Editing a nanobody against an Agenet domain-containing protein

The target is an Agenet domain-containing protein from Mesangiospermae.

Target sequence: MGGLDFFTKGMEVEVCSDDVGFRGAWFTATVLRSNLKQKKICVEYKTLVASEKDTRPLREFVNMANLRPIPPREIKRSFESSDEVDAYHNDGWWEGVVVKVLDSSRYSVYFRSGKEQIEFEESQLRIHREWVNGFWVPPMKEEEETVEKVEKKEELPQSQQQQQEKKMMKKKQVIGNFS

Starting nanobody, numbered sequentially along the chain: EVQLLESGGGLVQAGDSLRLSCAASGRTRSAHINGWFRQAPGKEREFVAAIVWGNGVTYYADSVKGRFTISRDNAKNTVYLQMNSLKPEDTAIYYCAARAIRRLTSFSGADTYYYWGQGTQVTVSS

The predicted pose of the binder on its target:
Amino acid sequence: MGGLDFFTKGMEVEVCSDDVGFRGAWFTATVLRSNLKQKKICVEYKTLVASEKDTRPLREFVNMANLRPIPPREIKRSFESSDEVDAYHNDGWWEGVVVKVLDSSRYSVYFRSGKEQIEFEESQLRIHREWVNGFWVPPMKEEEETVEKVEKKEELPQSQQQQQEKKMMKKKQVIGNFS
Amino acid sequence: EVQLLESGGGLVQAGDSLRLSCAASGRTRSAHINGWFRQAPGKEREFVAAIVWGNGVTYYADSVKGRFTISRDNAKNTVYLQMNSLKPEDTAIYYCAARAIRRLTSFSGADTYYYWGQGTQVTVSS
Repeated sequence: MGGLDFFTKGMEVEVCSDDVGFRGAWFTATVLRSNLKQKKICVEYKTLVASEKDTRPLREFVNMANLRPIPPREIKRSFESSDEVDAYHNDGWWEGVVVKVLDSSRYSVYFRSGKEQIEFEESQLRIHREWVNGFWVPPMKEEEETVEKVEKKEELPQSQQQQQEKKMMKKKQVIGNFS
Repeated sequence: EVQLLESGGGLVQAGDSLRLSCAASGRTRSAHINGWFRQAPGKEREFVAAIVWGNGVTYYADSVKGRFTISRDNAKNTVYLQMNSLKPEDTAIYYCAARAIRRLTSFSGADTYYYWGQGTQVTVSS
């Protein structure tokens, strides 16, 4: 159920809207409390403010169906054309698709709903994920990234059968399966 | 401070087209939505169109759907209103407006917009 007791006070969450103008947009907030009778959660937004004159964070009750936990984020990631991404700007993560890799750190992202392209730095992008029945889709990548680090660390102290050089193809469970 | 400056108004004949521009300074901080409103003499200010800056989604009043198009140039921090097939009923002062996201619904209420331009006159003669 991930219901009212899943979203506890102090938890960081993302909030979406049913309004078509905000489809695919998620705004970071913190849970303040729940209203069990109405199935609503009171949140305080991280960057949205109450009004032009009031710089205090915006607080509101939102439907629990419009909440999710903060999605996982890859530590280092390059993106390719056709990758589904969220782009951070205008106080939120906005769903789009990479349509052009401009250079090593810049990407052109297409927003289907508005049919527009905007350029972003890699640091403004994350892999697009959906929260479905308590799971991320696509799921977080597994240990292949850590295996890269382990392979680099192989010592040859002894010798030597190793060290610096080329390591033989050892199973490290990763290599033959995922070319 | 956010400042909005409209341009492009004028006198035209029914059936003509006109393009309004709204240049913004300081826009990148709190202005998530741009709108166009208009006010004819003796009438209340009414919603015309809005665009969501994050993804480019647009909204239109029923009276202008199919004739008006709101768009933007992100590099110039400028919003446009292309007005085609103009009618005498479109005669009004047109205002550019901007607001922050405070509820994730409804773009049409003038009282939700905080930043306003000075307005530009559009007059459509028969």

All structures and binding effects here are computed estimates, untested by experiment.

Mutant 1. The binder is altered by V57K and Y59R in CDR2, where V57 rests against target G21 and S113, and Y59 hydrogen-bonds to target D19 and the G21 backbone. Its predicted grip is thereby loosened. K57 keeps the valine's partners and R59 forms a salt bridge with D19, but the bond to G21 disappears and binder N55 leaves target F111. The new charge pair may not repay those losses. The starting design remains the running best.

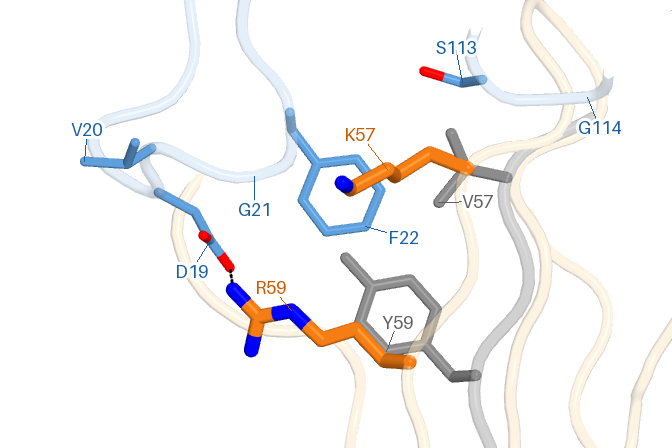
V57K and Y59R near target D19, G21 and S113, with old side chains gray, new ones orange and target residues blue. Dashes in these pictures mark polar contacts in a single prediction; the description keeps to bonds found in a majority of the models.

Mutant 2. The edits are N55P and A100P. Binder N55 hydrogen-bonds to the target backbone at G21 and G114 and lies against W94 and F111; binder A100 has no steady partner. With both prolines, predicted affinity drops sharply, and the pair is discarded. No reliable binding pose emerges. Proline restricts the backbone and cannot donate a hydrogen bond, so either edit could disrupt its loop.

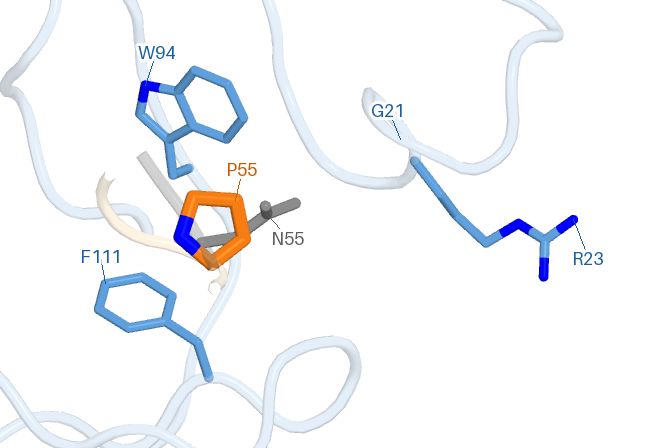
N55P laid onto the earlier design's pose, beside target G21, R23, W94 and F111.

Mutant 3. R27A changes a CDR1 residue with no lasting target contact, while L104R replaces a CDR3 leucine touching target F22. According to the prediction, this variant binds worse than the running best, which stands. The pose shifts, R104 only grazes target D19, and binder F107 meets target G21. A long, charged side chain may fit poorly at 104, though R27A could also contribute.

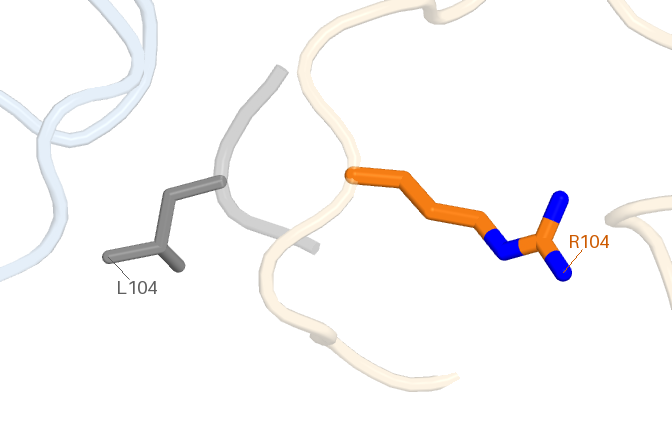
L104R, with the old binder laid onto the new pose.

Mutant 4. A31V and R102S replace a binder alanine that brushes target N90 and an arginine bonded to the backbone of target A50. For this variant, modelled binding persists about unchanged, and neither edit is kept. V31 still brushes N90, S102 skims target V49, A50 and L58, and binder H32 loses its packing against target D91. The arginine's hydrogen bond seems dispensable in this setting.

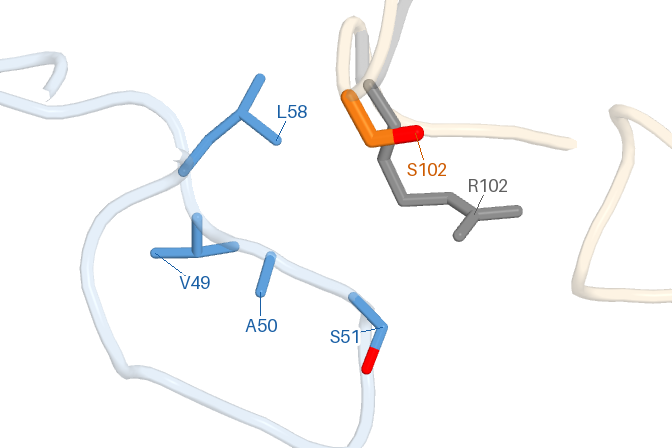
R102S beside target V49, A50, S51 and L58.

Mutant 5. The binder is altered by L104G and F107Y, at CDR3 positions that both lean on target F22. Its predicted grip is thereby tightened, and this becomes the running best. Neither new residue holds a steady contact, but binder R103 gains a hydrogen bond to the backbone of target C16. Glycine's flexibility may let the loop settle better, although the two edits cannot be separated.

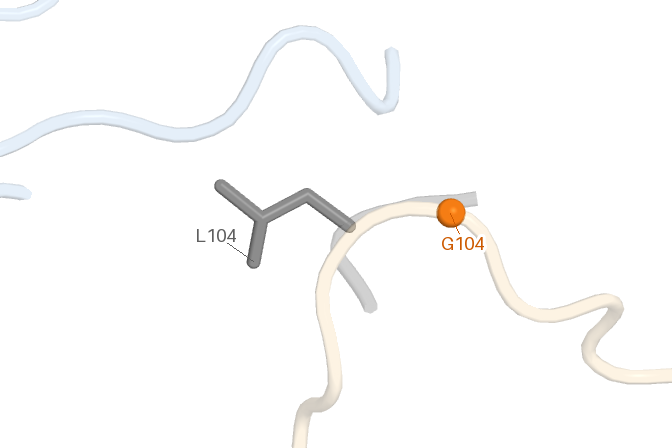
L104G, with the old binder placed on the new pose.

Mutant 6. Next come I101N and R102P. Binder I101 nestles among target F22, F27 and L48, and R102 now bonds to the target backbone at V49 and A50. With these edits, affinity is expected to decrease, so they are dropped. N101 merely grazes target L58, P102 takes over the hydrophobic patch, and binder H32 gains a bond to the backbone of target N90. Polar asparagine probably suits the patch poorly, and proline may be an incomplete substitute.

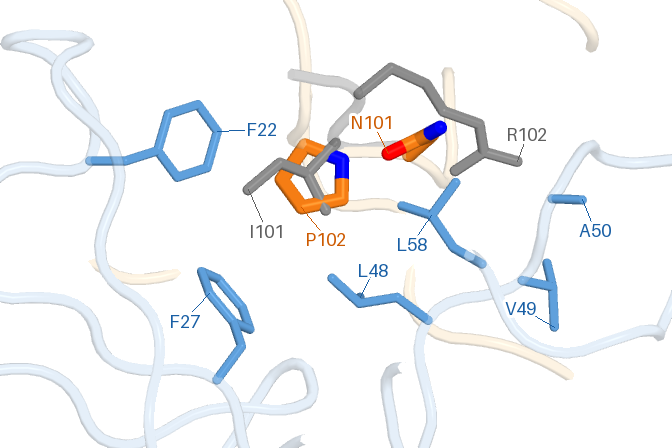
I101N and R102P near target F22, F27 and L48, with the old binder laid onto the new pose.

Mutant 7. A31I and H32L lie in CDR1, where the A31 backbone bonds to target N90, and H32 sits against target N90 and D91, hydrogen-bonding to the latter. The prediction has this variant binding far worse than the running best, which is retained. I31 keeps the backbone bond, but the pose shifts and L32 meets target F22. Binder I101 leaves F22 and F27, and R103 loses target C16. Leucine cannot bond to D91 as histidine does, and may compete for the aromatic patch.

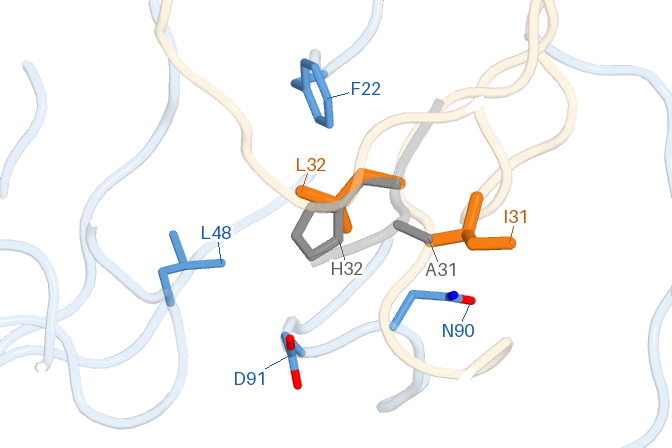
A31I and H32L with target F22, L48, N90 and D91.

Mutant 8. R102P is paired with Y114D. Binder R102 bonds to the backbone of target V49 and A50, and Y114 lies against target E52. For this variant, computed binding deteriorates greatly, and it is set aside. In a shifted pose, P102 again occupies the hydrophobic patch, I101 loses target F22 and F27, and R103 loses target C16. D114 finds no stable partner. Displacement of I101 and repulsion between D114 and E52 are both plausible causes.

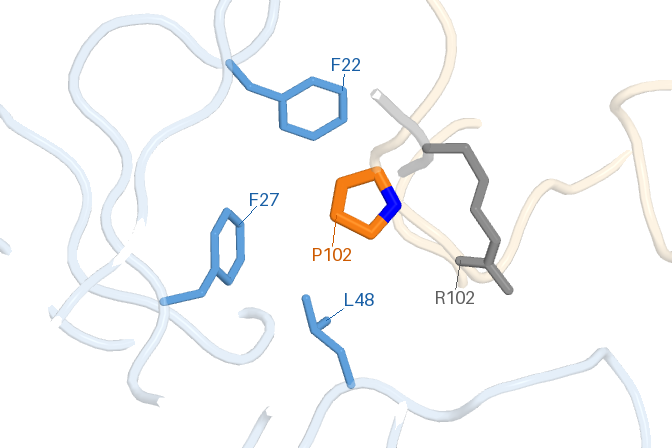
R102P near target F22, F27 and L48, with the old binder laid onto the new pose.

Mutant 9. The binder is altered by R29S and R102Q, replacing one arginine that skims target T47 and D91 and another bonded to target V49 and A50. Its predicted grip is thereby greatly loosened, so both arginines stay. S29 brushes D91, and Q102 has no lasting contact. Losing positive charge near acidic target residues may matter, but R102S was tolerated earlier, and the contacts do not explain so large a drop.

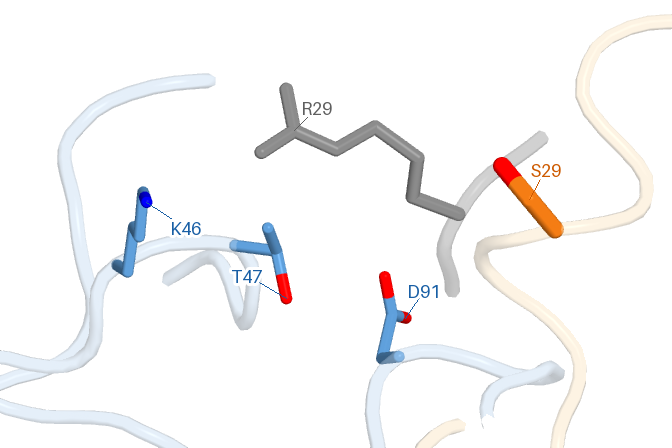
R29S beside target K46, T47 and D91.

Mutant 10. A31I returns with V57Y. The backbone of binder A31 bonds to target N90, and V57 touches target S113. With this pair, affinity is expected to increase, and both edits join the running best. I31 preserves its bond, while Y57 spreads across target V20, G21 and S113. Binder N55 also reaches S113, and Y107 bonds to the V20 backbone. The broad ring plausibly covers these target loops better than valine, though neither edit is tested alone. The result also points to H32L as the likelier problem in mutant 7.

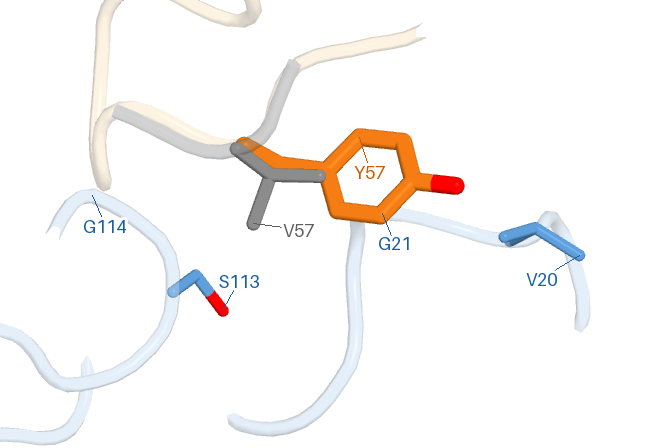
V57Y with target V20, G21, S113 and G114.

Mutant 11. H32G removes the binder side chain that engages target N90 and D91, and V52T changes a CDR2 valine seated against target F22 and W94. According to the prediction, this variant binds far worse than the running best, and it goes no further. G32 has no steady contact, while T52 keeps both aromatic neighbours. Binder Y59 gains a bond to target D19, but G54, N55 and G104 lose contacts with target N90, F111 and D19, respectively. Both the missing histidine and a hydroxyl in a nonpolar site could be costly.

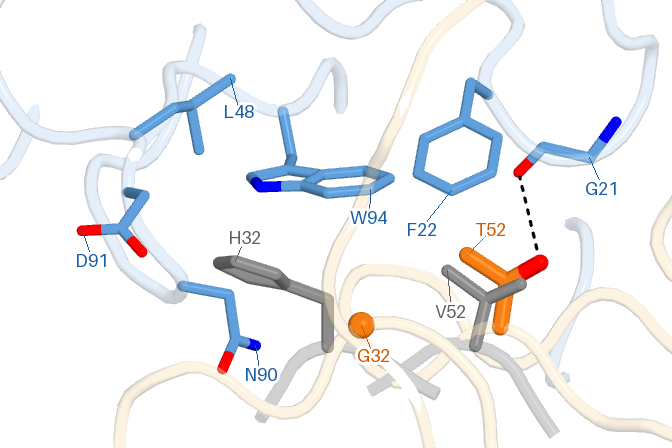
H32G and V52T near target F22, N90, D91 and W94.

Mutant 12. V52R replaces that same valine beside target F22 and W94, and Y107N replaces a binder tyrosine that touches target V20 and bonds to its backbone. For this variant, predicted binding deteriorates severely, leaving the running best in place. The pose is too uncertain to read contacts from. Arginine is probably too large and polar for the valine's site, but losing the tyrosine may also count.

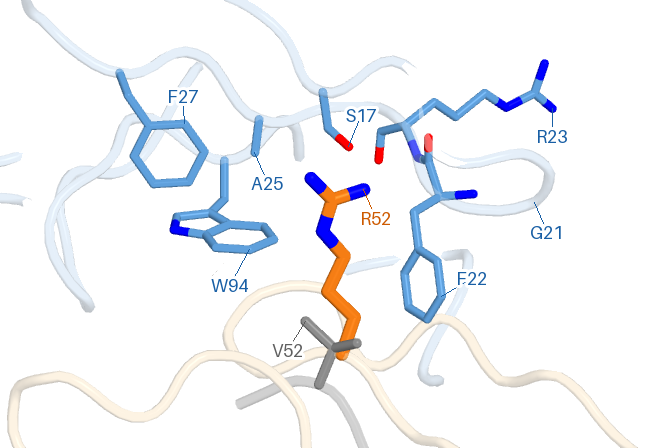
V52R among target residues including F22, R23, F27 and W94.

Mutant 13. The binder is altered by R99K and A100V in CDR3. R99 grazes target E52, while A100 rests against it and bonds to it through the backbone. The modelled grip stays about as it was, and the edits are not adopted. Those contacts survive, and V100 adds target S51. Binder R103 trades contact with target V62 for a hydrogen bond to Y45. These conservative changes probably pass because a backbone bond needs no particular side chain.

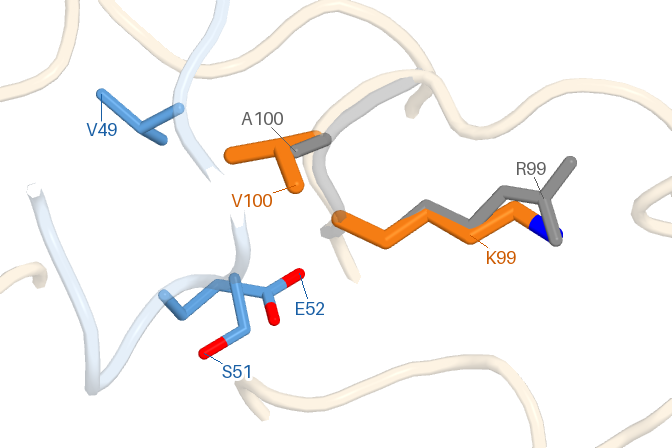
R99K and A100V beside target V49, S51 and E52.

Mutant 14. V52Y and A100R enlarge the binder valine against target F22 and W94 and the alanine against target E52. With these edits, affinity is predicted to fall steeply, and neither is kept. Y52 contacts target D19, G21 and F22 but leaves W94. R100 forms a salt bridge with E52 and bonds to the backbone of target S51. Binder Y52 and Y59 gain hydrogen bonds, while G104 and Y107 lose theirs to target D19 and V20. Bulk at 52 may disturb the fit more than the new bonds can offset.

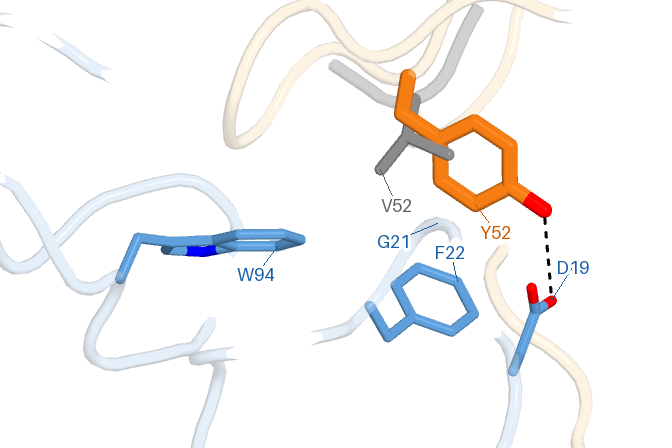
V52Y with target D19, G21, F22 and W94.

Mutant 15. I33S and Y115W change binder residues lying against target F22 and E52, respectively. According to the prediction, this variant binds worse than the running best, so it is dropped. W115 still touches E52, but S33 loses F22. Binder V52 and Y107 gain packing, while G54 and G104 lose backbone bonds and R103 leaves target V62. Reduced hydrophobic cover on F22 is a likely cause, though the larger tryptophan may contribute.

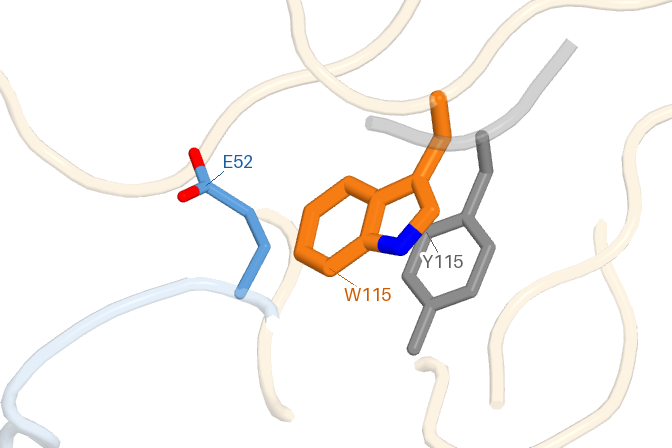
Y115W beside target E52.

The overall best is mutant 10, which carries A31I, V57Y, L104G and F107Y. It is predicted to bind far better than the starting design, with a confidently modelled interface.

Final sequence: EVQLLESGGGLVQAGDSLRLSCAASGRTRSIHINGWFRQAPGKEREFVAAIVWGNGYTYYADSVKGRFTISRDNAKNTVYLQMNSLKPEDTAIYYCAARAIRRGTSYSGADTYYYWGQGTQVTVSS

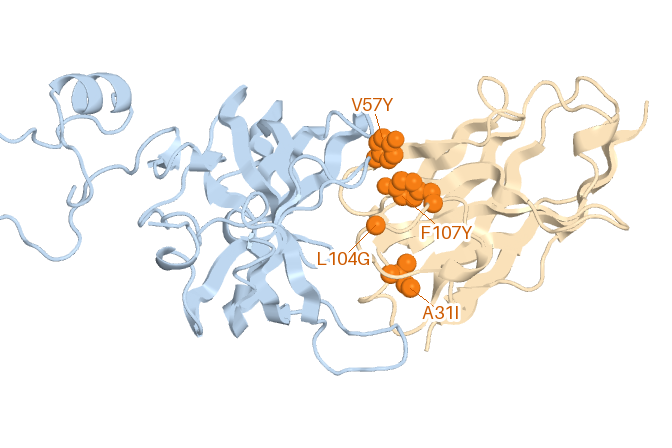
The final complex, with the target pale blue, the binder pale orange and side chains that differ from the start as orange spheres.

The predictions favor a binder with aliphatic side chains around target F22: I33, a compact V52 that also meets W94, and I101 reaching F27 and L48. Around this core, they favor polar partners, with binder H32 bonding to target D91 and N55 to the backbone at G21 and G114. Tyrosines at 57 and 107 and glycine at 104 suit the target loop from D19 to G21, while positions 31 and 100, which bond through their backbones, accept somewhat larger aliphatic residues. Binder arginines 72, 102 and 103 pair with target E116, E52 and E60, although R72 and R103 are never varied.

Because every mutant combines edits, the cautions are inferences. The predictions disfavor polar or bulky residues at binder position 52, polar replacements at 33 or 101, loss of H32, prolines in the contacting loops, an acidic residue facing target E52, and removal of R29 and R102 together. They favor preserving the hydrophobic core and its surrounding hydrogen bonds over adding a salt bridge at their expense.